Redesigning a minibinder against a Corynebacterium glycosyltransferase

The target, a glycosyltransferase from Corynebacterium sp. 13CS0277, or possibly one domain of it: MRYPRRKRGYTQDMLSIREAAALVEPFFAGFPLSKYVMRHDDDIVFCPHSPQMVVGLHPVGVHRRTGELFIRTSSAAEFPDWYWNGTWELMEDAIADEESRS

The starting binder, 94 residues long: SEKERKEGLTDFVVVVINGMLSAVVNDPENDEETKKDLEEIKRLVAELFSAKDLEGQLAKIEKLVEKILKRLPDNKGYQELLEFVKRAKKAAAQ

Predicted starting complex, target first:
Amino acid sequence: MRYPRRKRGYTQDMLSIREAAALVEPFFAGFPLSKYVMRHDDDIVFCPHSPQMVVGLHPVGVHRRTGELFIRTSSAAEFPDWYWNGTWELMEDAIADEESRS
Amino acid sequence: SEKERKEGLTDFVVVVINGMLSAVVNDPENDEETKKDLEEIKRLVAELFSAKDLEGQLAKIEKLVEKILKRLPDNKGYQELLEFVKRAKKAAAQ
């Protein structure tokens, strides 16, 4: 029997990469997103592509199951270890990979 | 791929370093020598996008931050910048 009503988050395992990218774009103040992302478990990290200093511009991570954003520009000790040990990949490839798994 | 990993790491490192630089660029403790070193750091950071040797370029940045810290050993902003650059250099070496 199907549930009569499902919460949006409950019926989806997690936000798509495109949905997660849309959540972070306002943080980047019109700078383009880097074409590279890092996925780890339910999390994904986006960077703006900017060679210049911009106050408040920093990487933003998304916990895709809840939509919660994380990462600040404070201490490097606050970055999860997987930021340093993970693999950056083309966003378009990560999207195609997830879209091919249905 | 190794290329994707290095280019993605470069974007990450550049945005974080530039954020940390924005916190120290107007620090009243900066003397004229430190301002010159900051300008060189900014140039080296911008060149990271085309660096053949990411680790080597980060090592140049590291040396300049260490030079600043010899003059300003208790400055928290530069201490945090050095910590990040060392971590980034380690990641680039892999």

The site is mostly loops. Binder helix 1 runs across it, with E7 and D11 hydrogen bonding to target Y36, S34 and H49, and F12 lying among target C47, P59, F79, Y83, W84 and W88. Helix 2 meets the target's H49 to M53 loop, and helix 4 covers target A76, F79 and W84. All structures and changes in binding here are computed, not measured.

Step 1. E83Y is predicted to be affinity-neutral. In helix 4, the glutamate only grazes target A77, while the tyrosine lies against both A76 and A77. The added contact brings no evident return, and we keep the starting design.

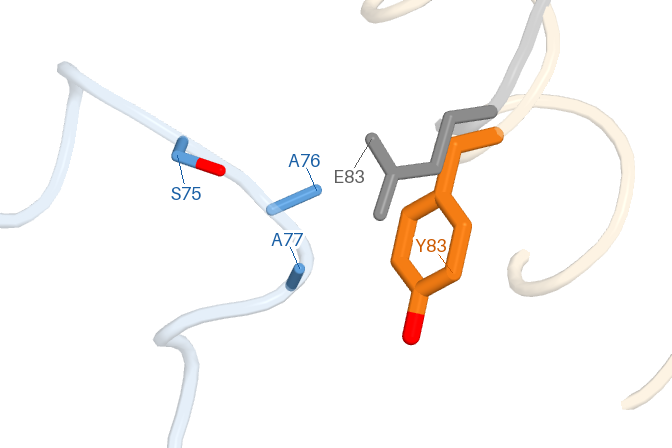
E83Y beside target A76 and A77, with the old side chain gray, the new one orange and target residues blue. The close-ups each come from a single predicted structure, whose polar contacts are dashed; the description keeps to bonds found in a majority of the models.

Step 2. The modeled complex suggests that E4K+R5P leaves binding about unchanged. Early in helix 1, E4 rests on target Y36 and L90, near the negative D93. Lysine removes that like-charge pairing but also loses the packing, so the effects may cancel. Proline, like arginine, only brushes target W88.

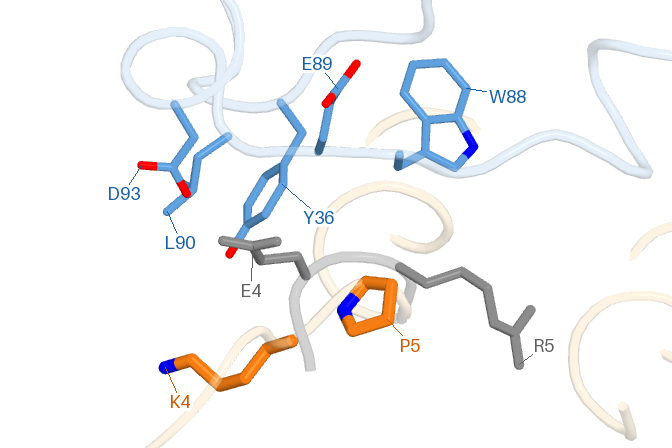
E4K+R5P with target Y36, W88, L90 and D93.

Step 3. For binding, D11R is predicted to be harmful. The aspartate hydrogen bonds to target S34 and H49; arginine reaches both but bonds only to H49. Contacts with target L57 and M53 also disappear elsewhere. A long, positive side chain seems a poor fit here.

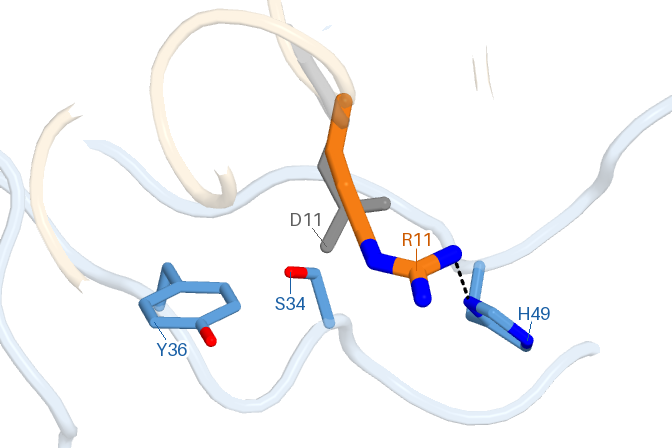
D11R with target S34, Y36 and H49.

Step 4. After V15D, the computed affinity is lower. This helix 1 valine sits against target P48, L57, H58 and P59, and aspartate keeps only the prolines. Binder D11 also loses its bond to target H49. Stripping water from a carboxylate in such nonpolar surroundings is probably costly.

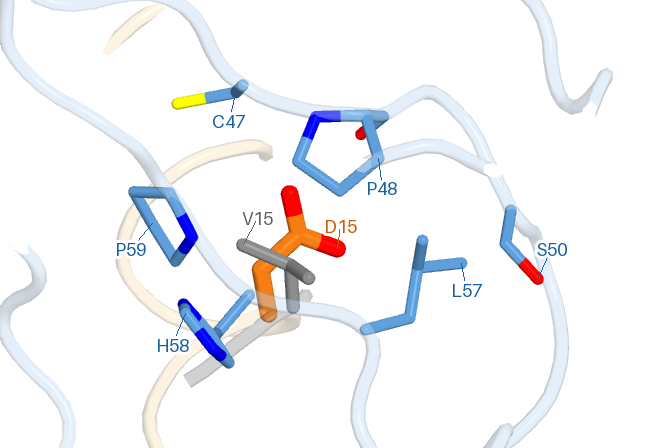
V15D with target P48, L57, H58 and P59.

Step 5. K42V+F84Y comes out affinity-neutral in the prediction. In helix 2, valine gives up most of the lysine's contact with target M53. In helix 4, tyrosine covers target A76, F79 and W84 just as phenylalanine does, so the hydroxyl finds no evident use.

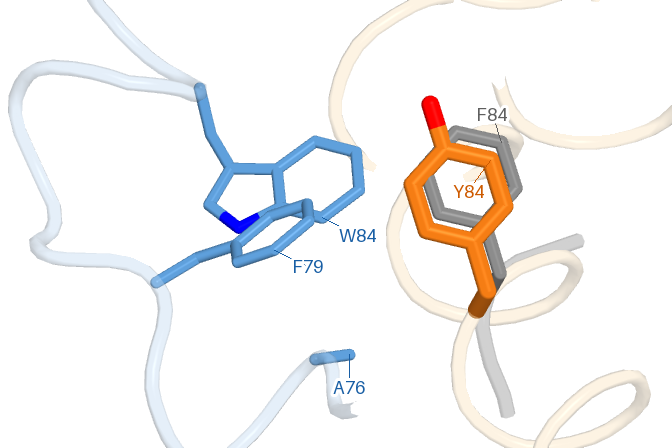
F84Y with target A76, F79 and W84.

Step 6. The model suggests that V15S tightens binding. Like aspartate, serine keeps target P48 and P59 and lets go of L57 and H58, which points to charge as the problem in step 4. Binder A88 and A91 now reach target W84, and binder F49 reaches target S50. Perhaps a small, neutral residue lets the helices settle better. V15S is carried forward in the best design so far.

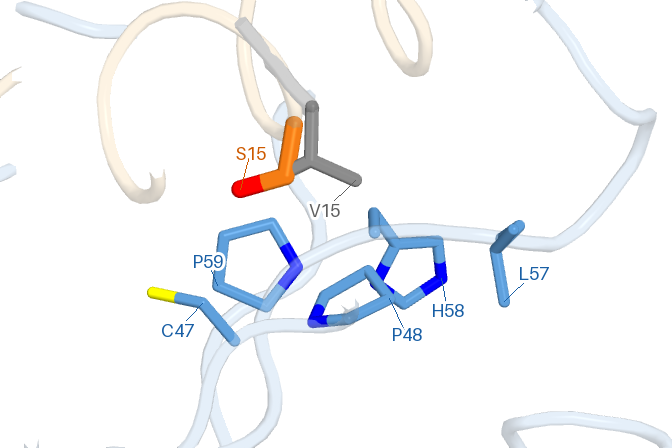
V15S with target P48, L57, H58 and P59.

Step 7. R5L+V25I is expected to be inconsequential for binding. Leucine at 5 merely skims target G86 and W88. In the loop after helix 1, isoleucine leans on target M53 as valine does. The interface hardly changes, and we keep neither substitution.

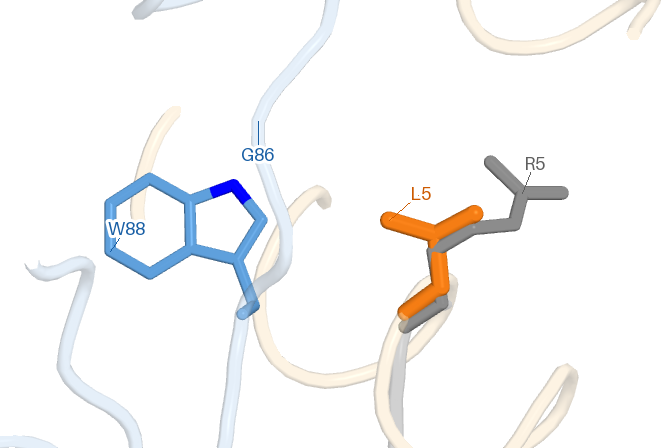
R5L with target G86 and W88.

Step 8. With G8M+F49P, the predicted affinity falls. Methionine fills space between helix 1 and target Y36 and W88, which glycine scarcely touches. Proline gives up the phenylalanine's hold on target H49, S50 and P51, and may distort helix 2. Either substitution could be responsible.

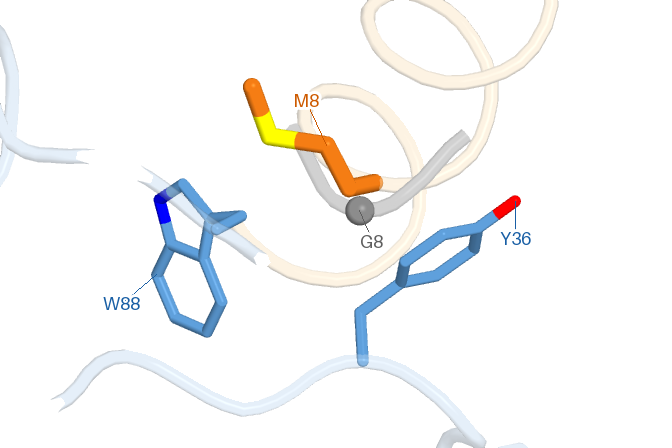
G8M with target Y36 and W88.

Step 9. E7D is modeled as an affinity-neutral change. The shorter acid in helix 1 still lies against target Y36 but no longer hydrogen bonds to it. That bond apparently contributes little, and E7 stays.

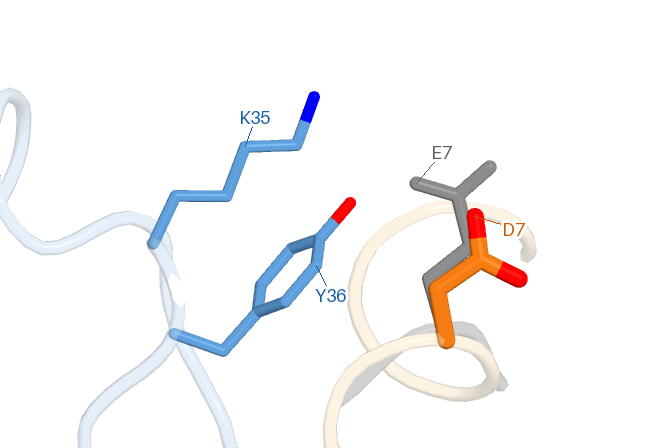
E7D with target K35 and Y36.

Step 10. The modeled complex suggests that G8V+D11T loosens binding greatly. Valine presses against target Y36 and W88, while binder E4 loses its contact with Y36 and L90. Threonine makes neither of the aspartate's hydrogen bonds to target S34 and H49. Crowding at 8 and lost bonds at 11 are both plausible causes, and this step cannot separate them.

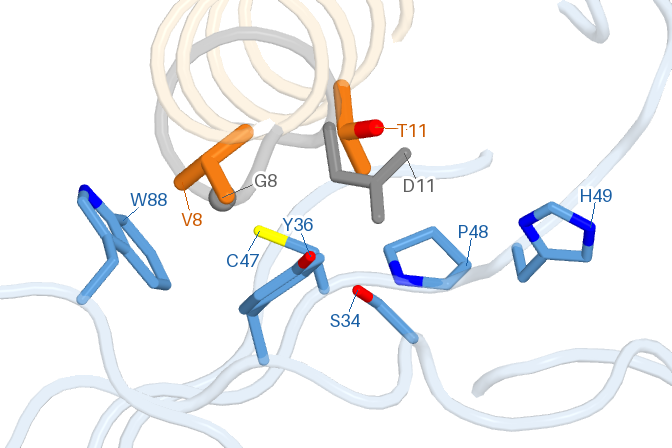
G8V+D11T with target S34, Y36, H49 and W88.

Step 11. E80L+R87W is predicted to be very harmful to binding. In helix 4, E80 hydrogen bonds to target S75 and the backbone of A76, which a leucine side chain cannot do. Tryptophan at 87 trades packing on target W84 for a bond to its backbone. Binder F84 loses target A76 and F79, suggesting that the pair unseats this helix.

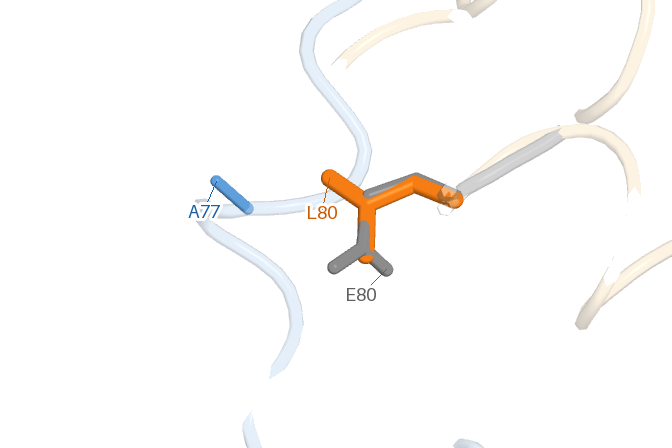
E80L near target A77, with the old binder laid onto the new pose.

Step 12. After V16L+L21D, the modeled affinity is lower. Both lie in helix 1. Leucine at 16 keeps target P59 but exchanges F79 for W84, and binder F12 loses F79 too. Aspartate at 21 abandons target M53, as do binder S22 and V25. Two nonpolar patches are disturbed at once, so the cost may come from either.

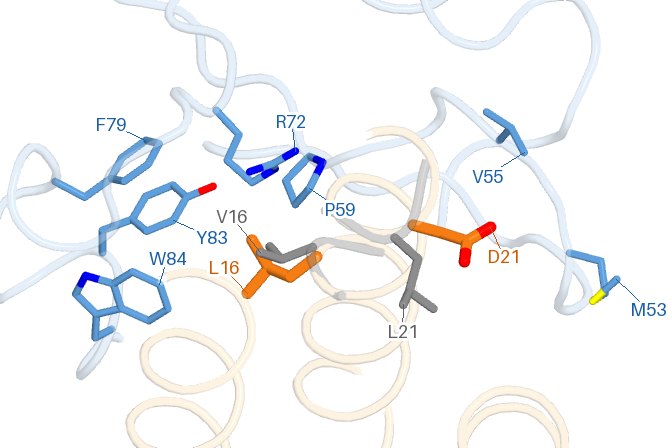
V16L+L21D with target M53, V55, P59, F79 and W84.

Step 13. The L9R variant is computed to be affinity-neutral. The helix 1 leucine makes only glancing contact with target W88, whereas arginine hydrogen bonds to the backbone of target W84. However, binder F12 loses target F79, and binder E80 loses its bond to target S75, perhaps offsetting the gain.

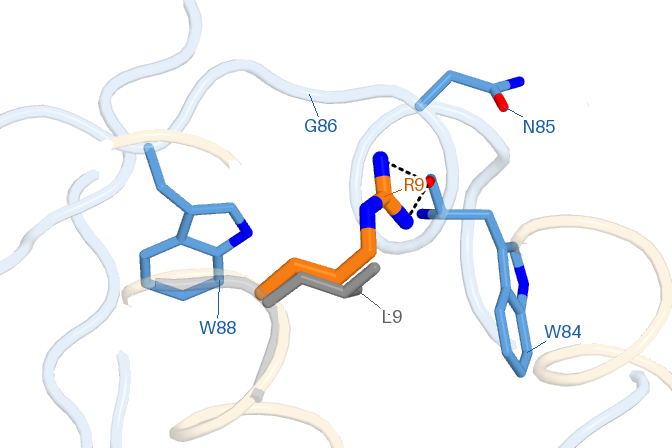
L9R with target W84, N85, G86 and W88.

Step 14. The model suggests that D11E+K42Q strengthens binding. Glutamate packs against target H49 as well as S34, with a hydrogen bond to H49. Arginine makes those same contacts in step 3, so the negative charge may matter. Glutamine at 42, like lysine in this background, hardly meets target M53. Neither is tested alone, and both join V15S in the best design so far.

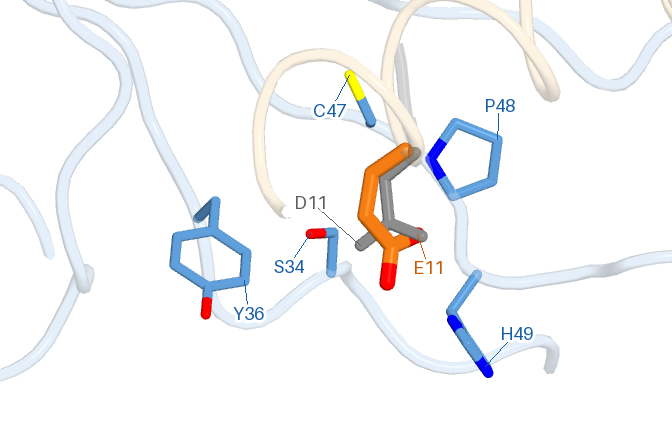
D11E with target S34, C47, P48 and H49.

Step 15. For binding, E4F+R5W is expected to be detrimental. Phenylalanine keeps target Y36 and L90 and removes the like charge near D93. Tryptophan spreads over target M38, G86, T87 and W88. Only binder E83's contact with target A76 is lost, so the contacts do not readily explain the result.

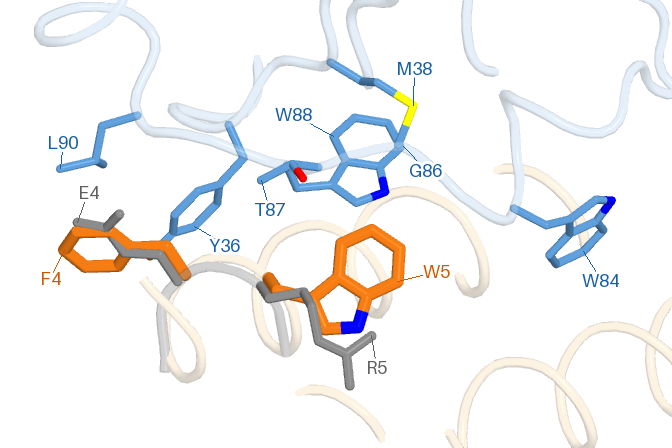
E4F+R5W with target Y36, M38, W88 and L90.

Step 16. After F49L+E83Y, the predicted affinity is about the same. Leucine withdraws from target H49 and P51, and tyrosine meets target A76 and A77 as the glutamate now does. Binder N18 loses its backbone bond to target P51, while binder E11 gains a bond to target S34. The ring at 49 appears dispensable here, though we keep neither substitution.

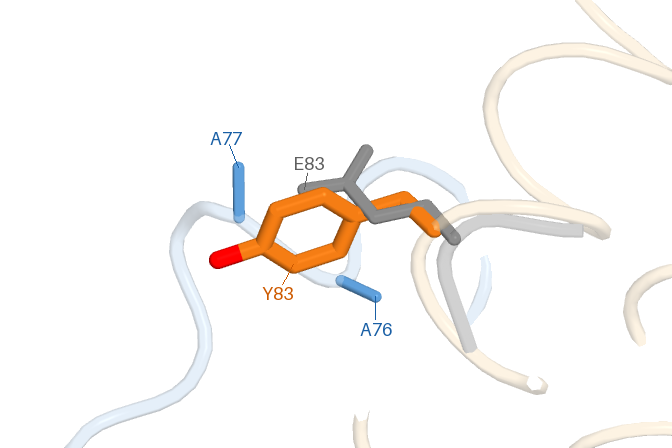
E83Y with target A76 and A77.

Step 17. V16I+F84V is predicted to be strongly affinity-enhancing. Isoleucine adds a carbon while keeping target P59 and F79, unlike the leucine of step 12. The smaller valine at 84 releases target F79, keeps A76 and W84, and adds A77. Binder F12 now reaches target V45 and binder M20 reaches target A76, although binder E80 loses its bond to target S75. Adding bulk on helix 1 while trimming helix 4 may improve their joint fit, but the credit belongs to the pair. Both are kept.

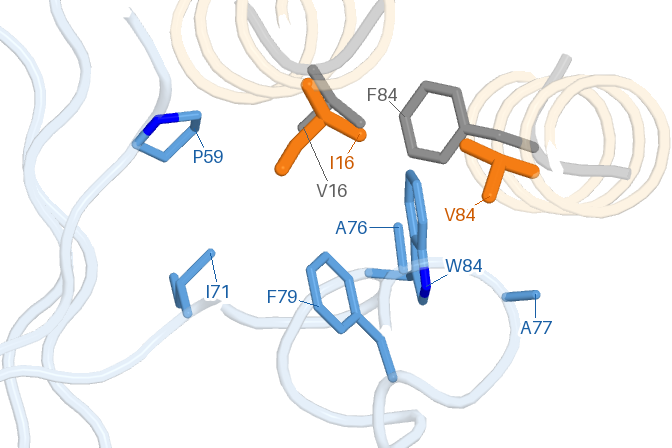
V16I+F84V with target P59, A76, A77, F79 and W84.

The best design overall carries D11E+V15S+I16's parent change V16I, together with K42Q+F84V, and is predicted to bind far better than the start, with a confidently modeled interface.

Its sequence: SEKERKEGLTEFVVSIINGMLSAVVNDPENDEETKKDLEEIQRLVAELFSAKDLEGQLAKIEKLVEKILKRLPDNKGYQELLEVVKRAKKAAAQ

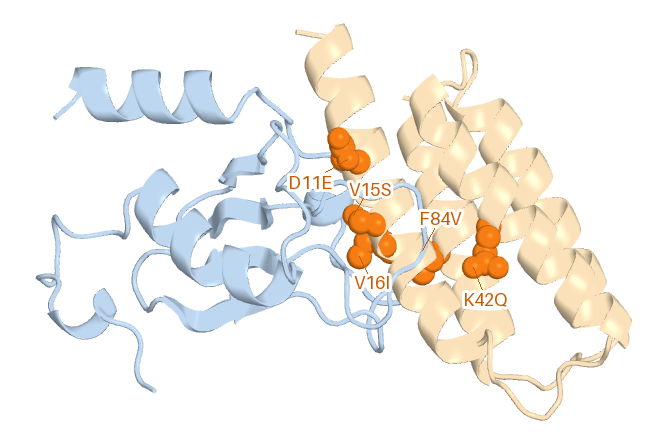
The final complex, with the target pale blue, the binder pale orange and side chains that differ from the start as orange spheres.

So what does this target want? The predictions favor a nonpolar center built around binder F12, which is never varied but lies deep among the target's aromatic residues. Beside it, they favor the pairing of isoleucine at 16, against target P59 and F79, with a compact valine at 84, against target A76, A77 and W84. Binder 15 does best with a small, uncharged serine facing target P48 and P59, and binder 11 with an acid that can hydrogen bond to target S34 and H49. In the final model, binder N18, S22 and V25 cover target M53, and binder R87 forms a salt bridge with target D81.

The predictions argue against aspartate at 15 and arginine at 11. From paired substitutions only, they also caution against enlarging G8, placing threonine at 11, proline at 49, leucine at 16 or aspartate at 21, and replacing the charged residues at 4 and 5, or 80 and 87, with large hydrophobic ones. On this surface, predicted binding seems to depend more on fit than on added contact.